The binder covered a patch of a betaproteobacterial hydrolase made mostly of loops and short stretches of helix, where a cluster of acidic side chains sat beside histidines and aromatic rings.

Target sequence: MLFLDFDGVLHPSLCLEAEHFCRRPLFEEVMRRFPAVRIVISSSWRHHFAIERLRPSFSGDIAERIDDTTSLLVPGGPANRFEEIMAFVSSRGLDEAGWLALDDSAFEFPRGCANLVLCDGRFGLTEDVAMRLAGRLALMSGEP

Starting binder, a 79-residue minibinder: SRREQRELERAARILLYPGGSAEEFREAVRALARAGVSEEFLRQLEILIDRLDKTGNPVYKAKIYKLFKEYMHEVRKAQ

Nothing here was measured: the structures and the changes in binding were all computed.

At the start, the binder engaged the target through helix 4 and the loop just before it. One end of that helix lay against the target's Glu17, Trp45, His48 and Phe49, the middle faced Asp5, Asp7 and Asp104, and the far end reached Phe107 and Glu108. Each variant was made from the best design so far, called the parent. Mutated positions are always the binder's.

## Variant 1: positions 63 and 73

Changing lysine 63 to histidine and histidine 73 to phenylalanine likely made the binder looser than the parent. In helix 4, Lys63 had formed a salt bridge with the target's Asp7 and a hydrogen bond with its His20. Histidine, shorter and mostly uncharged, only grazed them. Phe73 rested against the target's Phe107 just as His73 had. The lost bonds made position 63 the main suspect, although this pair could not separate the two effects.

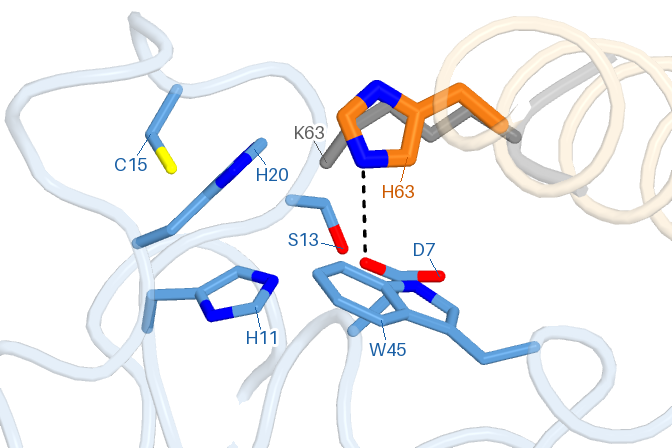
Lysine 63 to histidine near the target's Asp7, Cys15 and His20, with the old side chain in gray, the new one in orange and target residues in blue. Throughout, dashed lines are the polar contacts of just the one model drawn; the discussion ignores those that don't recur across predictions.

## Variant 2: positions 16 and 59

The variant with leucine 16 to glutamate and valine 59 to isoleucine brought no predicted gain or loss. Leu16, in helix 1, had only brushed the target's Leu73, and glutamate made no lasting contact. Ile59, in helix 4, lay against the target's His20, Trp45 and Phe49 as valine had, so this ring-lined spot seemed to accept either branched hydrophobic side chain. The parent stayed.

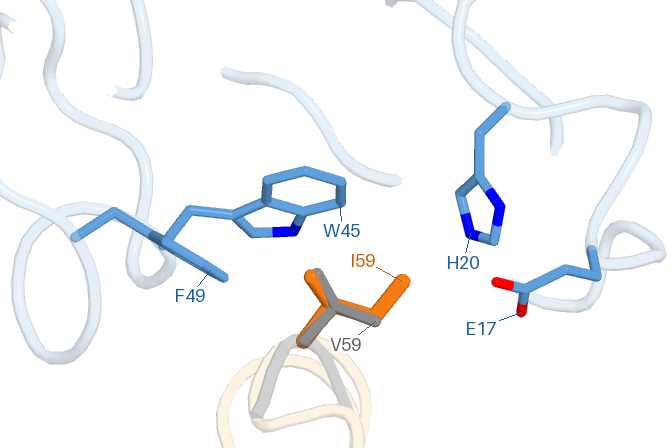
Valine 59 to isoleucine among the target's His20, Trp45 and Phe49.

## Variant 3: position 16

With leucine 16 changed to alanine, predicted binding came out about equal to the parent's. A glancing contact with the target's Leu73 gave way to an equally faint one with its Pro78. Elsewhere, the binder's Gln44 and Leu48 settled against the target's Leu14, while its Lys69 came near the like-charged Arg81. The leucine's bulk apparently added little, and alanine was not carried forward.

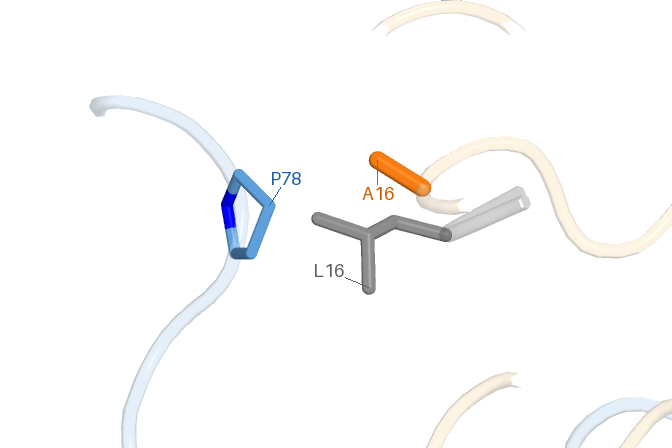
Leucine 16 to alanine beside the target's Pro78.

## Variant 4: position 16

Leucine 16 to glutamine had essentially no computed effect on binding. Glutamine lost the light touch on the target's Leu73 and found nothing in its place. With small, polar and acidic replacements all tolerated, position 16 looked peripheral, and the parent was unchanged.

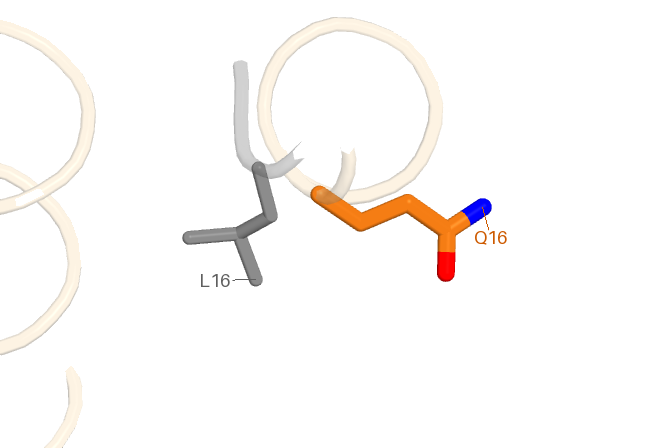
Leucine 16 to glutamine, with no target residue close enough to draw.

## Variant 5: position 60

If tyrosine 60 were changed to arginine, binding would probably be badly compromised. Tyr60, early in helix 4, had leaned against the target's Glu17 and hydrogen-bonded to it. Arginine might seem a natural partner for a glutamate, but the binder could no longer be placed reliably on the target. I would infer that the rigid ring and the position of its hydroxyl mattered more than opposite charge.

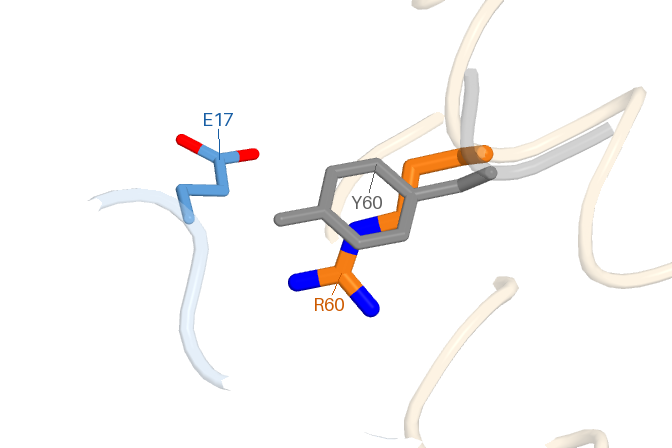
Tyrosine 60 to arginine, shown with the target's Glu17.

## Variant 6: positions 51 and 65

Arginine 51 to isoleucine with tyrosine 65 to isoleucine likely loosened binding. Arg51, in helix 3, had just reached the target's Cys15, and Tyr65, in helix 4, had covered its Ser44 and Leu73. Neither isoleucine held a contact. The binder's Ala62 also lost its backbone hydrogen bond to Ser44, and its Lys66 lost the salt bridge to Asp5 while gaining a hydrogen bond to Ser105. Shorter side chains may have let the helix shift, but neither mutation could be blamed alone.

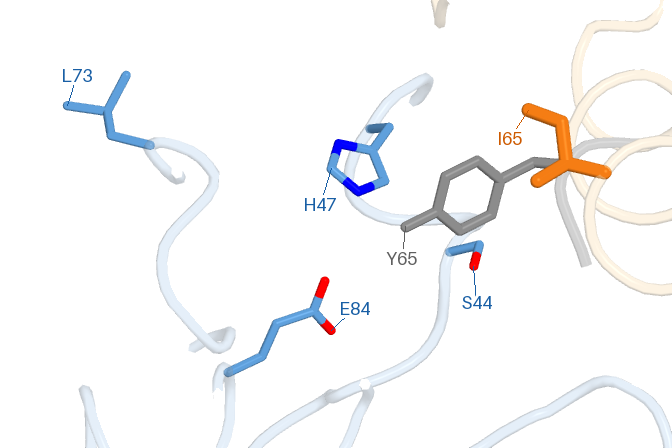
Tyrosine 65 to isoleucine near the target's Ser44, His47 and Leu73.

## Variant 7: positions 47 and 58

The variant combining isoleucine 47 to leucine and proline 58 to leucine was a keeper, predicted to bind better, and it became the parent. Position 47, in helix 3, had no stable target contact either way. At the start of helix 4, Pro58 had touched the target's His48 and Phe49, whereas Leu58 lay against Phe49 alone. A flexible hydrophobic side chain may have fitted that ring better, though the contacts showed no obvious gain and the credit belonged to the pair.

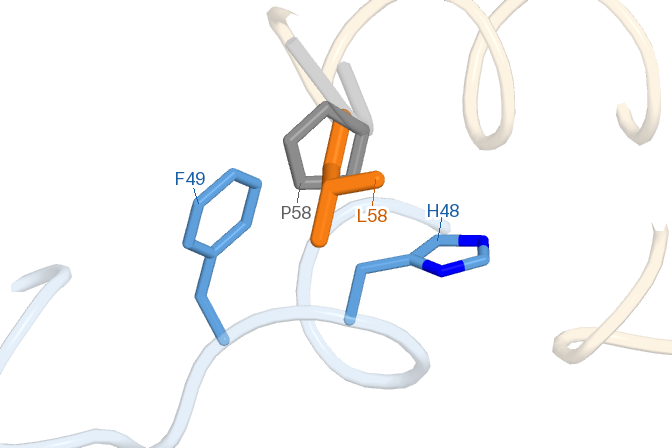
Proline 58 to leucine beside the target's His48 and Phe49.

## Variant 8: positions 55 and 62

With threonine 55 changed to histidine and alanine 62 to leucine, predicted binding came out far weaker, and no trustworthy binding arrangement emerged. Thr55, in helix 3, had made no regular target contact. Ala62, however, had sat against the target's Ser44 and Trp45, close enough for its backbone to hydrogen-bond to Ser44. Leucine probably had no room there, although a contribution from His55 could not be excluded.

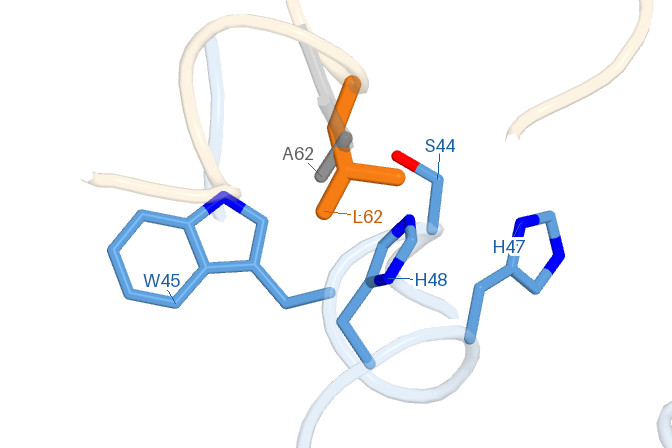
Alanine 62 to leucine, shown with the target's Ser44, Trp45, His47 and His48.

## Variant 9: positions 58 and 66

Leucine 58 to lysine plus lysine 66 to threonine was unfavorable in the predictions. Lys58 still reached the target's Phe49 and touched His48 too. The larger change was midway along helix 4, where Lys66 had formed salt bridges with the target's Asp5 and Asp104 and a hydrogen bond to the Asp7 backbone. Threonine offered only a hydrogen bond to Ser44. Taking a positive charge out of that acidic cluster was a plausible cost, but Lys58 may have shared the blame.

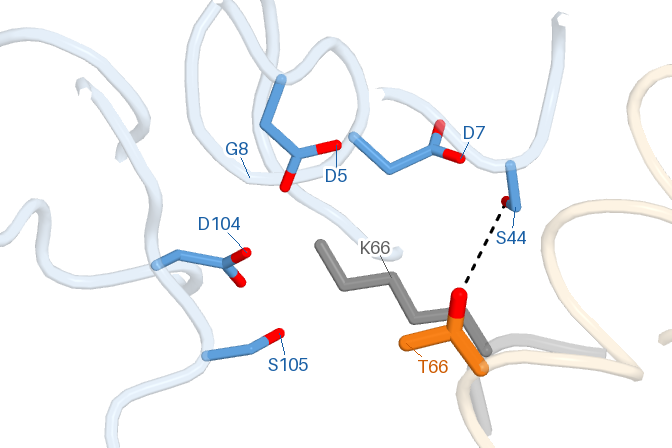
Lysine 66 to threonine near the target's Asp5, Asp7, Ser44 and Asp104.

## Variant 10: positions 4 and 41

Swapping glutamate 4 to arginine and phenylalanine 41 to valine would probably improve binding, so both went into the new parent. Neither position, in helices 1 and 3 respectively, held a target contact before or after, leaving the gain unexplained by the interface. Extra positive charge might have suited an acidic site, or the helices might have settled differently, but both ideas were conjecture.

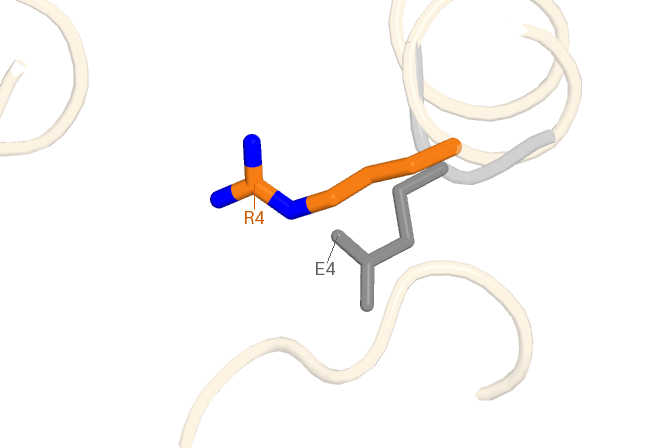
Glutamate 4 to arginine, with no target residue within drawing range.

## Variant 11: positions 16 and 58

Leucine 16 to valine with leucine 58 to lysine likely gave a looser binder than the parent. Val16 lost the faint contact with the target's Leu73. Lys58 touched the target's His48 and Phe49, as Leu58 did in this parent, but the binder's Tyr60 stopped leaning on Glu17, which had also happened in variant 9. Since position 16 had been so tolerant, the likelier problem was a charged side chain against those rings.

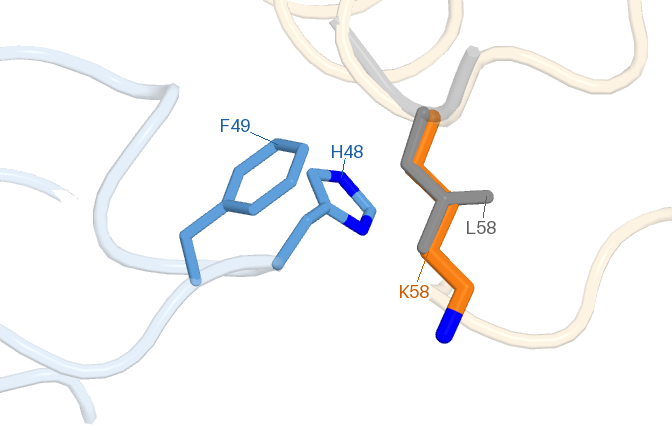
Leucine 58 to lysine against the target's His48 and Phe49.

## Variant 12: positions 49 and 58

The variant with isoleucine 49 to phenylalanine and leucine 58 to serine was dropped, as it was predicted to bind worse. The binder's position 49, in helix 3, stayed off the target. Ser58 still touched the target's His48 and Phe49, so the contacts alone did not explain the loss. Serine would bury less hydrophobic surface than leucine, and the bulkier phenylalanine might have crowded the binder's own helices.

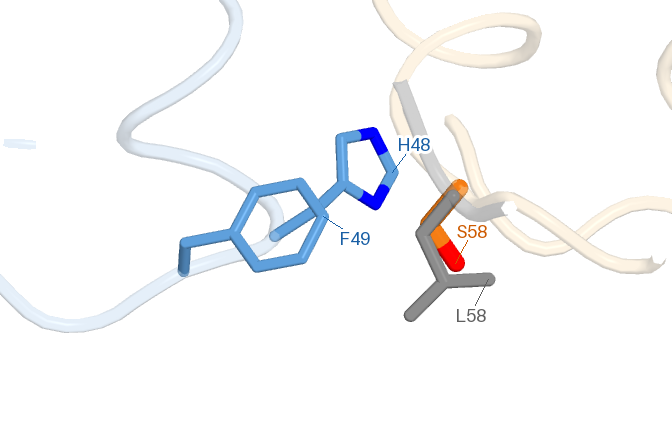
Leucine 58 to serine next to the target's His48 and Phe49.

## Variant 13: position 49

With isoleucine 49 changed to valine, predicted binding came out stronger, and this became the parent. Neither side chain engaged the target, so the effect was presumably indirect. Removing one methyl group may have let helix 3 sit more comfortably within the binder, which would also fit the poorer result when phenylalanine occupied this position.

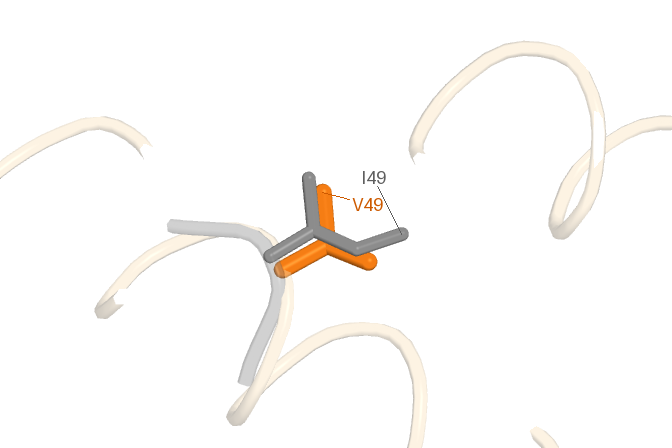
Isoleucine 49 to valine, with no target residue near enough to show.

## Variant 14: position 60

Tyrosine 60 to lysine was strongly unfavorable for computed binding. Tyr60 had hydrogen-bonded to the target's Glu17, and with lysine the modelled complex became too uncertain to read contacts from. Together with the arginine result, this suggested that a flexible positive side chain could not stand in for the tyrosine.

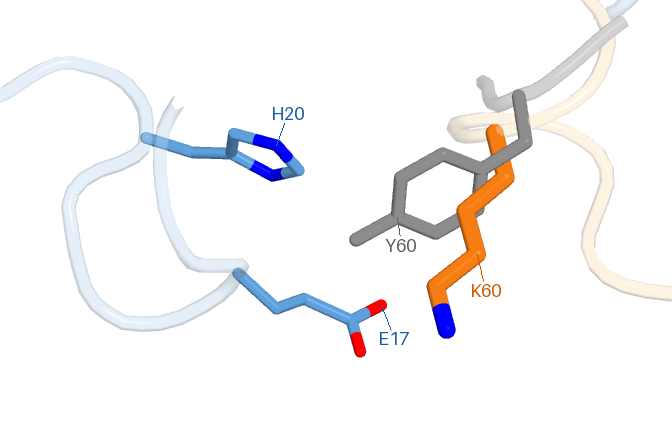
Tyrosine 60 to lysine, shown with the target's Glu17 and His20.

## Variant 15: positions 51 and 69

If arginine 51 were changed to tyrosine and lysine 69 to arginine, binding would probably suffer greatly. In this parent, Arg51 had hydrogen-bonded to the backbone of the target's Cys15, whereas Tyr51 simply rested on the target's Leu16. Arg69, in helix 4, kept lysine's salt bridge to Glu108 and hydrogen bond to the Ala79 backbone. The binder's Lys63 also lost a hydrogen bond to the target's Ser13 backbone. That pointed toward position 51, although the bulkier Arg69 was not cleared.

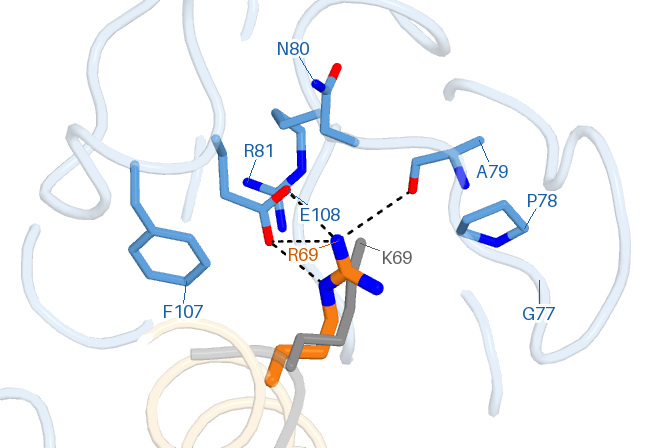
Lysine 69 to arginine near the target's Ala79, Phe107 and Glu108.

## Variant 16: position 63

Lysine 63 to histidine, this time alone, likely made the binder far looser than the parent. Lys63 had formed a salt bridge with the target's Asp7 and hydrogen bonds with His20 and the Ser13 backbone. His63 hydrogen-bonded to Asp7 and touched His20, but the rest was gone, as was the bond from the binder's Arg51 to Cys15. Lysine's reach and charge both seemed to matter, supporting the suspicion from variant 1.

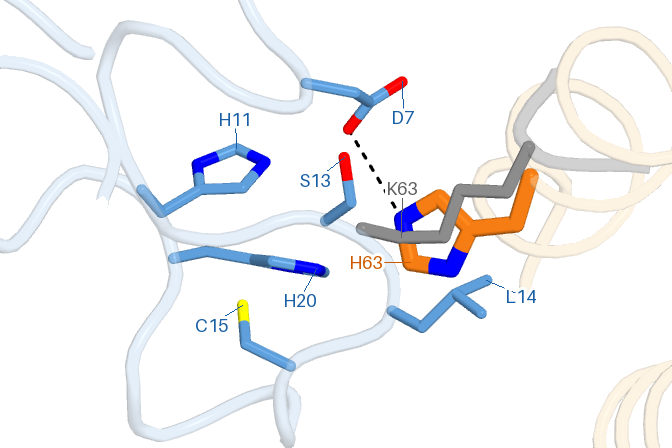
Lysine 63 to histidine among the target's Asp7, Ser13 and His20.

## The resulting design

The best design was variant 13, which had a confidently modelled interface and was predicted to bind far better than the start. It carried glutamate 4 to arginine, phenylalanine 41 to valine, isoleucine 47 to leucine, isoleucine 49 to valine and proline 58 to leucine. Of these, only position 58 contacted the target.

Final binder: SRRRQRELERAARILLYPGGSAEEFREAVRALARAGVSEEVLRQLELLVDRLDKTGNLVYKAKIYKLFKEYMHEVRKAQ

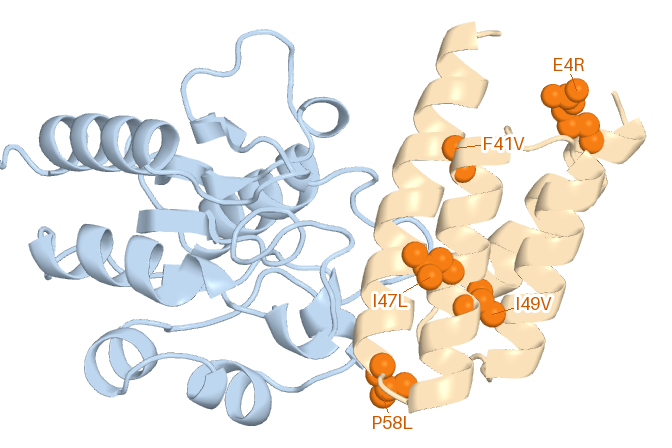
The final complex, with the target in pale blue, the binder in pale orange and the side chains that differ from the start as orange spheres.

For this target, the predictions favored a helix presenting long, positive side chains to the acidic residues: Lys63 to Asp7, Lys66 to Asp5 and Asp104, and Lys69 to Glu108. The target's Glu17 was better served by the binder's Tyr60 than by a positive charge. Against the target's Trp45, His48 and Phe49, the favored binder residues were hydrophobic, with leucine at 58 and valine or isoleucine at 59. Paired mutations also suggested keeping a small residue at 62 and tyrosine at 65, both by the target's Ser44, and arginine at 51 to reach its Cys15 backbone. Away from the contacts, valine was preferred at 49, while position 16 was largely indifferent.

The clearest things to avoid, by these predictions, were arginine or lysine at binder position 60 and histidine at 63. With less certainty, they also argued against bulk at 62, a short neutral side chain at 66, and a polar or charged one at 58.